# Designing a minibinder for nucleoside-triphosphatase DRN45_01370

The target is nucleoside-triphosphatase DRN45_01370.

Target sequence: MNILLTGKPRIGKTTIIKKVVKDLKDVGGFYTEEIGDGYRKGFRIITLDGREGVLAHMGIKSRYRVGKYGVNIEDLENIAVKSVEESLDKDIIVIDEIGKMEIFSEKFRNTLEKALDTGKVLGTIMKKSNYFADKVKSRKDVEIIPVEESNRDMLIEEIKETLNQKNLKHRT

Starting binder sequence: MSPSTRRSKALFARIYAGLRRLDRRGQANARGLRALYRASISLAEPEGHGFIRLIFRRALLNYGVRLSPRELDRFFAR

Modelled complex:
């Protein structure tokens, strides 16, 4: 079963994923972080094995744009997508985020479908309606969980317990 | 704290209390868990259903209730 978190920006979706996977060994993929100190200038890519790139930035000229941010397709595909491709046999595949910027890449969309077919994705997905995101949300093997103040702490523990029980089962 | 947040926290507290009650009474089985699941879903907004399903997937595993994929679909059905 794939688990995809949704919710308002800065509600703590990425923090939840980091806390869940902190002590796990067989984990791959990537997450994204804002660039900027109080004023958002863009987004960076950070893979679980420590590679870094730029997802999007105000200073990037690109035909792929979301608002004022140009999308770095090269880093998205060669760093973020590559990290997911390399992790298809891992216990957990982190994908943060399935969002408007990432969806521009056909390579991302194809690799995401392969990752979801494993049933091992722990990730985040954009809240707003989008043609591809809505297809992902409609999959029977995907559970969409809105993050709210009321469930943040409980959600960390429930995901940890679910993954630990699955991992023990698969190891036998 | 908003009224929506307060209602959600109260519901989750009821779910966990219900799970503890089932366990203490030896009723944390497929029937008891399903009854609590259906009651919990009926009180929740649709947006909260995913988290409630996660809680009950974990509860089934914790209490050793083994359901086939088909039985799981039936458990979580309407």
């Amino acid at each position: 079963m794939n688990i995809l978190l949704t919710g308002k920006p800065r509600i703590g979706k990425t923090t939840i994923i980091k806390k869940v996977v902190k002590d796990l060994k067989d984990v791959g993929g990537f997450y994204t972080e804002e660039i900027g100190d109080g004023y958002r200038k863009g987004f960076r890519i950070i893979t679980l094995d420590g590679r870094e790139g730029v997802l999007a930035h105000m200073g990037i000229k690109s035909r792929y744009r979301v608002g004022k941010y140009g999308v770095n397709i090269e880093d998205l595909e060669n760093i973020a997508v590559k990290s997911v491709e390399e992790s298809l046999d891992k216990d957990i595949i982190v994908i943060d985020e399935i969002g408007k910027m990432e969806i521009f890449s056909e390579k991302f969309r194809n690799t995401l479908e392969k990752a979801l077919d494993t049933g091992k994705v722990l990730g985040t997905i954009m809240k707003k309606s989008n043609y591809f995101a809505d297809k992902v949300k409609s999959r029977k093997d995907v559970e969409i969980i809105p993050v709210e103040e009321s469930n943040r702490d409980m959600l960390i523990e429930e995901i940890k317990e679910t993954l630990n029980q699955k991992n023990l089962k698969h190891r036998t | 704290m908003s009224p929506s947040t307060r209602r959600s926290k109260a519901l989750f507290a009821r779910i966990y209390a219900g799970l503890r009650r089932l366990d203490r009474r030896g009723q944390a089985n497929a029937r008891g868990l399903r009854a609590l699941y259906r009651a919990s879903i009926s009180l929740a907004e649709p947006e909260g259903h995913g988290f409630i399903r996660l809680i009950f997937r974990r509860a089934l595993l914790n209490y050793g209730v083994r359901l086939s994929p088909r039985e799981l679909d039936r458990f979580f059905a309407r």

Every structure and binding outcome here is a computer prediction, not a measurement.

## Facing the target's loop

What happens when Thr5, in the binder's first helix, becomes arginine? Thr5Arg is predicted to bind worse than the start. Threonine rests against the target's Glu149 and Ser150, whereas the arginine variant cannot be placed with confidence. The long side chain may fit poorly despite the nearby negative charge. The starting design remains the running best.

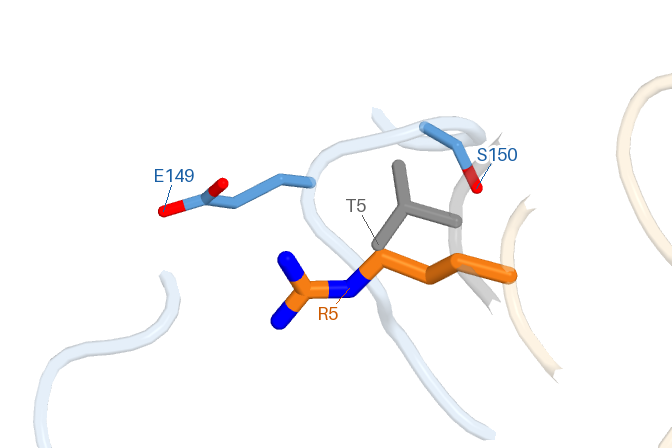
Thr5Arg beside target Glu149 and Ser150, with the old side chain in gray, the new one in orange and target residues in blue. Each close-up shows one of several predicted models, with close polar atoms joined by dashes; the text follows the consensus of the predictions, so the two can differ.

What does reversing a charge in the binder's third helix do? With Glu47Lys, predicted affinity is far higher. The glutamate only grazes target Pro146, but the lysine lies against target Glu148 and forms a salt bridge with it. Putting a positive charge near this acidic loop probably explains the gain. The edit joins the running best.

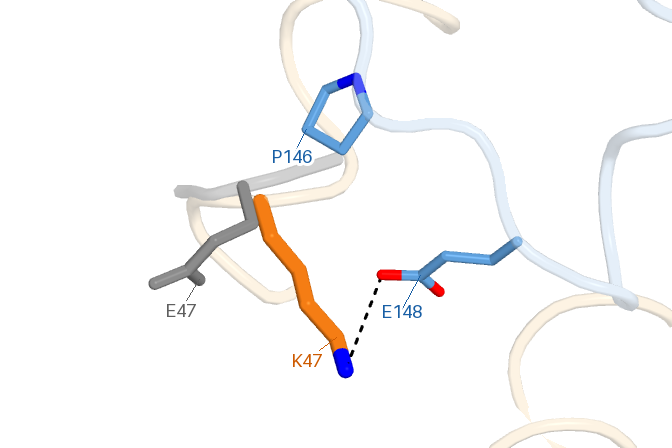
Glu47Lys with target Pro146 and Glu148.

Can methionine stand in for phenylalanine in the first helix? Phe12Met makes the modelled interaction weaker. The ring spans target Ser150, Asn151 and Met154, while methionine keeps only Met154. Packing is also lost between binder Thr5 and target Ser150, and between binder Lys47 and target Glu148. A broad, rigid ring seems to cover this patch better than a flexible chain, so Phe12 stays.

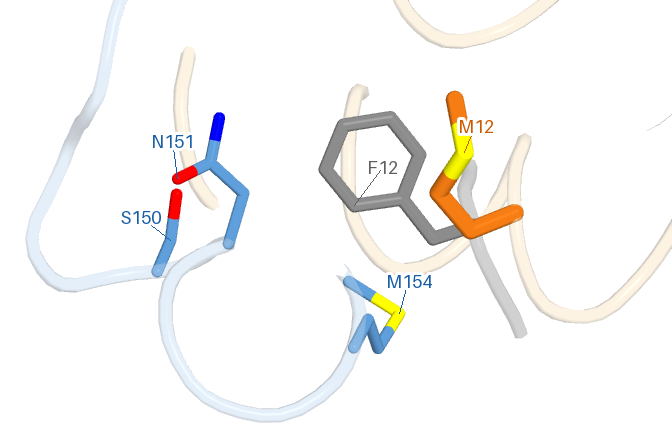
Phe12Met with target Ser150, Asn151 and Met154.

How does a neutral side chain fare one turn earlier? Lys9Gln is far less likely to bind, by the model, and is dropped. The lysine leans on target Ser150, and with glutamine no reliable binding arrangement emerges. Its positive charge may matter near the acidic loop, although it makes no salt bridge there.

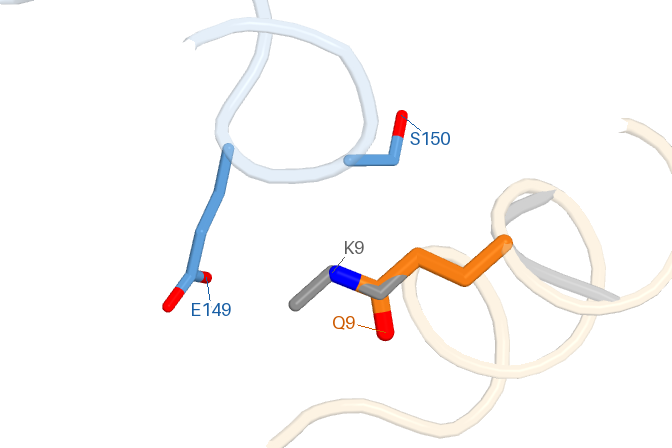
Lys9Gln with target Glu149 and Ser150.

## The third helix and the loop beyond it

What if the binder's Leu54 is trimmed to alanine? Predicted affinity is far lower with Leu54Ala. From the middle of the third helix, leucine reaches both Ile145 in a target strand and Glu158 in a target helix. The variant has no dependable position on the target, plausibly because a methyl group cannot fill the space between them. The running best keeps leucine.

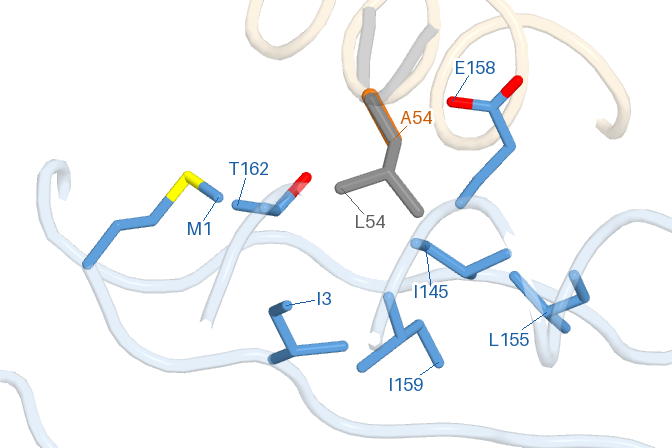
Leu54Ala, overlaid on the earlier design's pose, with target residues including Ile145, Leu155, Glu158 and Thr162.

Is there room for a hydroxyl on the binder's Phe51? Phe51Tyr is predicted to bind far worse and is set aside. Phenylalanine nestles among target Ile145, Asn151, Met154, Leu155 and Glu158, but the tyrosine variant's placement is uncertain. In this partly greasy pocket, a hydroxyl could crowd its neighbours or be buried without a hydrogen-bond partner.

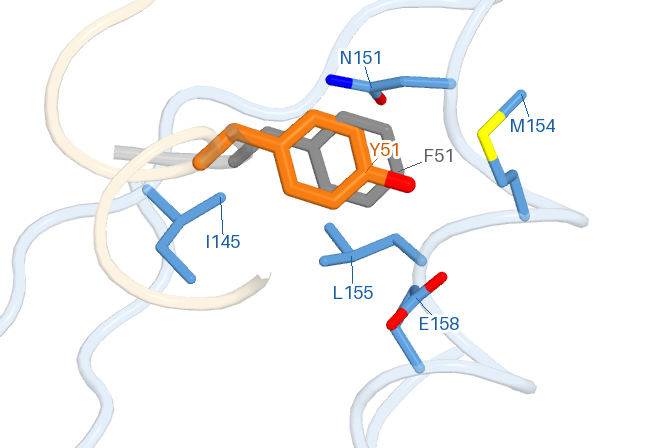
Phe51Tyr with target Ile145, Asn151, Met154, Leu155 and Glu158.

What about an aromatic ring in the loop after the third helix? The modelled interaction gets far weaker with Gly64Tyr. Glycine has no lasting contact with the target, and the variant yields no trustworthy complex, so contacts do not explain this step. The loop may need the backbone freedom of glycine, which stays.

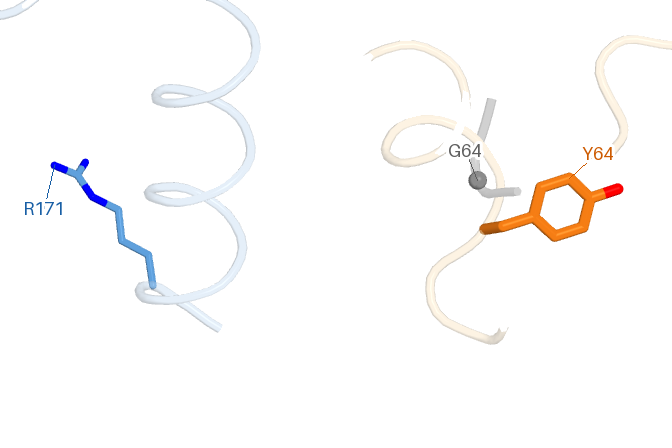
Gly64Tyr with target Arg171.

Does the third helix accept a methyl group at Gly50? By the model, Gly50Ala is far less likely to bind. Glycine skims the target strand at Glu143, Ile144 and Ile145, and the alanine variant finds no convincing fit. Alanine usually suits a helix, but here even a small side chain may hold the binder away from the strand. Glycine is retained.

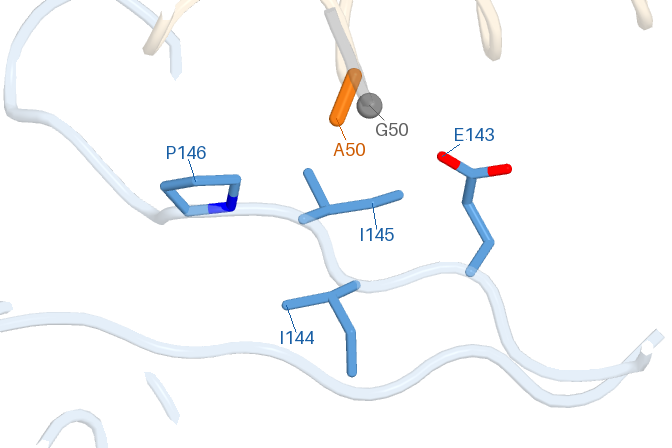
Gly50Ala with target Glu143, Ile144, Ile145 and Pro146.

## Along the target's helix

What does a longer, charged side chain do late in the binder's third helix? Asn62Arg is predicted to bind better. Asparagine makes no consistent contact, while arginine brushes target Gln165. Meanwhile, binder Phe51 loses its packing against target Ile145. These changes do not clearly explain the gain, though added positive charge may suit this acidic surface. The running best now carries Glu47Lys/Asn62Arg.

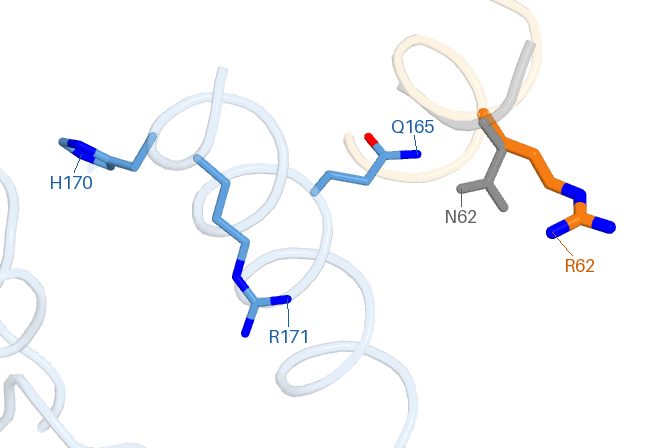
Asn62Arg with target Gln165, His170 and Arg171.

Are arginine and lysine interchangeable at binder position 58? Arg58Lys lowers predicted affinity and is not kept. Both residues lie against target Glu158 and Glu161 and form a salt bridge with Glu158, and lysine even adds one with Glu161. The contacts therefore do not account for the loss. Arginine's flat, branched tip may offer better hydrogen-bond geometry.

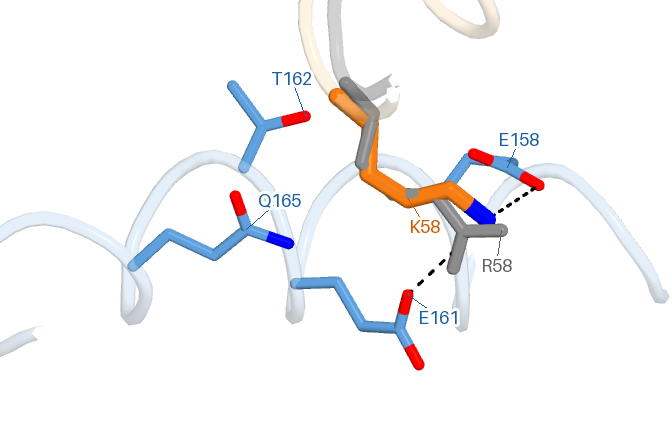
Arg58Lys with target Glu158, Glu161, Thr162 and Gln165.

And how does tyrosine fare in the same place? Arg58Tyr makes the modelled interaction far weaker, so arginine stays. Where arginine pairs with target Glu158, a neutral ring has no charge to offer, and the variant cannot be positioned reliably. Losing that attraction is a likely reason why this edit costs more than lysine does.

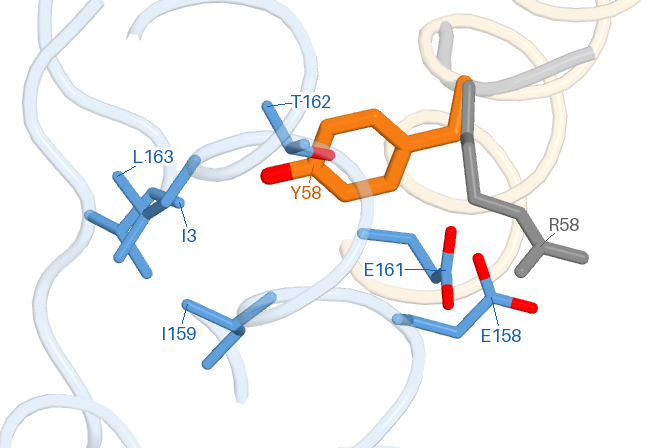
Arg58Tyr, overlaid on the earlier design's pose, with target residues including Glu158, Glu161 and Thr162.

Does Phe51Tyr behave differently now that the binder carries Arg62? It is again predicted to bind far worse. In the running best, Phe51 sits against target Asn151, Met154, Leu155 and Glu158, and tyrosine once more leaves the complex ill defined. The same result in both backgrounds suggests that the pocket itself disfavors the hydroxyl.

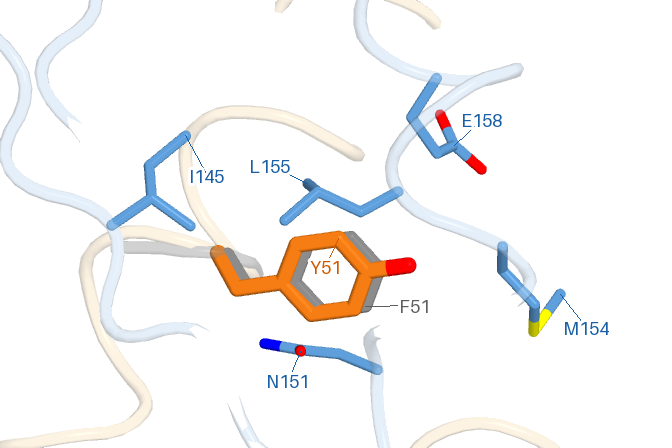
Phe51Tyr in the Arg62 background, with target Ile145, Asn151, Met154, Leu155 and Glu158.

## Around the rim of the interface

What happens when an acid replaces Gly48, early in the binder's third helix? Predicted affinity is higher with Gly48Asp. Glycine has no stable contact, and aspartate only lightly meets target Ser150. Elsewhere, binder Arg57 gains a salt bridge with target Glu143, while binder Lys47 loses both its packing and its salt bridge with target Glu148. Aspartate often stabilizes the beginning of a helix, so it may act by steadying or shifting this one. The edit is carried forward.

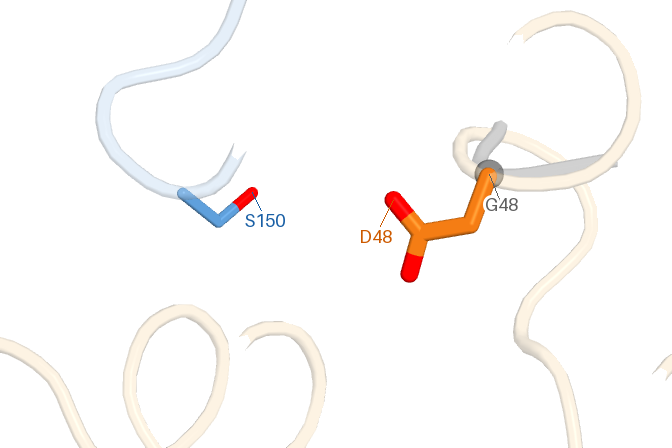
Gly48Asp with target Ser150.

With Asp48 in the binder, what does Arg58Tyr do? The variant is far less likely to bind, by the model, than the running best. This time tyrosine is seen resting against target Glu161, as arginine does, but the salt bridge to Glu158 is gone. So is the one between binder Arg57 and target Glu143. Packing alone appears insufficient here, and arginine remains.

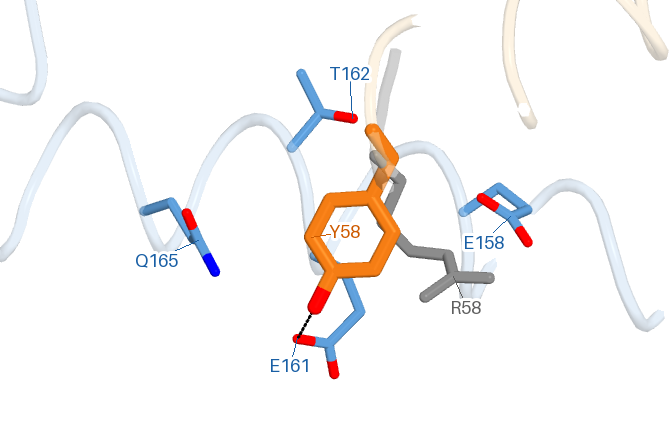
Arg58Tyr in the Asp48 background, with target Glu158, Glu161, Thr162 and Gln165.

How does a long, positive side chain do at binder position 50? The modelled interaction gets far weaker with Gly50Lys, which is discarded. Glycine's light touch on the target strand gives way to lysine lying against target Pro146, and binder Arg53 loses its packing and salt bridge with target Glu143. Together with the alanine step, this suggests that a side chain here obstructs close approach.

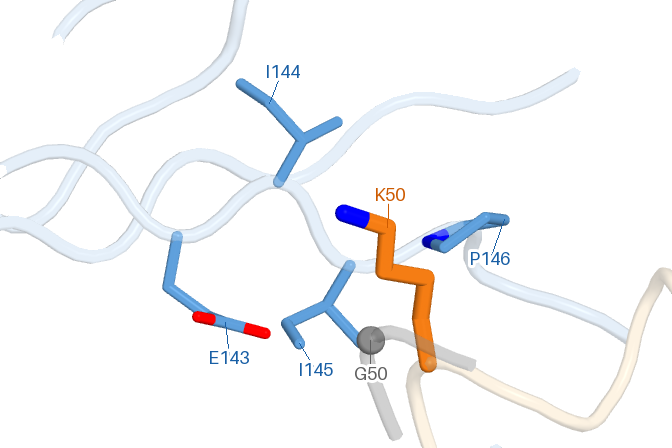
Gly50Lys with target Glu143, Ile144, Ile145 and Pro146.

Does the methyl group of the binder's Thr5 matter? Thr5Ser leaves predicted affinity about the same, and the running best is unchanged. Threonine contacts target Glu149 and Ser150, whereas serine just grazes Ser150. Binder Lys9 also stops packing against Ser150, and binder Arg57 loses its salt bridge with target Glu143. These contacts seem dispensable, which hints that the Lys9Gln result reflects something other than lost packing.

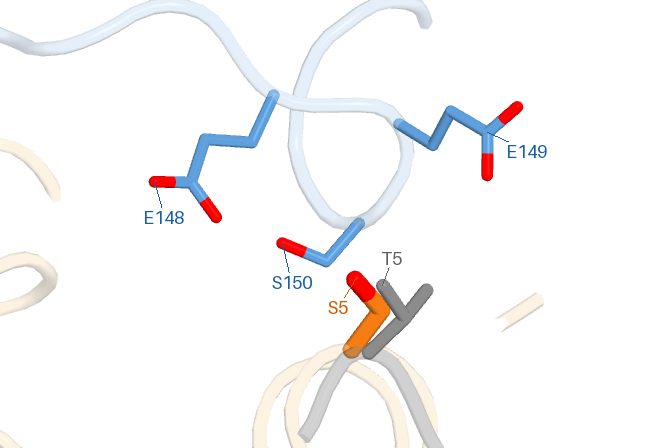
Thr5Ser with target Glu148, Glu149 and Ser150.

## The whole interface

The best design overall carries Glu47Lys/Gly48Asp/Asn62Arg. It is predicted to bind far better than the start, and its interface is modelled with confidence.

Final binder sequence: MSPSTRRSKALFARIYAGLRRLDRRGQANARGLRALYRASISLAEPKDHGFIRLIFRRALLRYGVRLSPRELDRFFAR

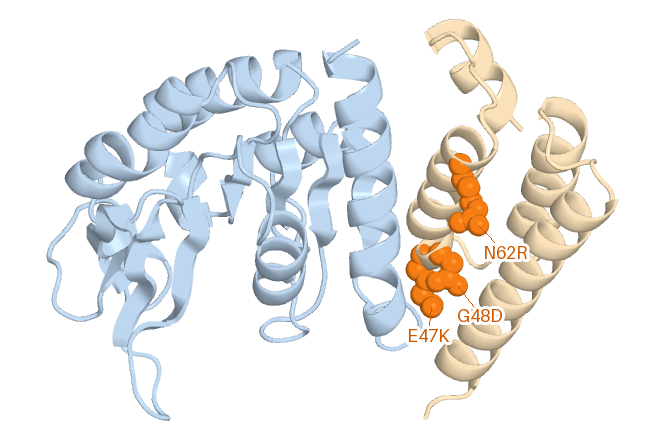
The final complex, with the target in pale blue, the binder in pale orange and the side chains of Glu47Lys/Gly48Asp/Asn62Arg as orange spheres.

The predictions favor a hydrophobic core on the binder: Phe12 over target Ser150, Asn151 and Met154, Phe51 in the pocket around target Met154 and Leu155, and Leu54 between target Ile145 and Glu158. Binder Tyr16, which hydrogen-bonds to target Glu158, extends this surface along with Ile55 and Leu61, though no step tests those residues.

Around that core, the predictions mostly favor positive side chains facing the target's glutamates. Binder position 58 does best as arginine, paired with target Glu158, while the untested Arg53 and Arg57 pair with target Glu143. Lysine is preferred at binder positions 9 and 47 and arginine at 62, although none forms a salt bridge in the final complex. Charge is no blanket rule, since position 48 prefers aspartate to glycine, and position 5 does better with a small threonine or serine than with arginine.

By the model, the edits to avoid are those that shrink Leu54, remove the ring of Phe12, add a hydroxyl to Phe51, or neutralize Lys9 or Arg58. Glycine is favored over tyrosine at loop position 64, and over both alanine and lysine at position 50, where the binder's helix passes close to the target's strand.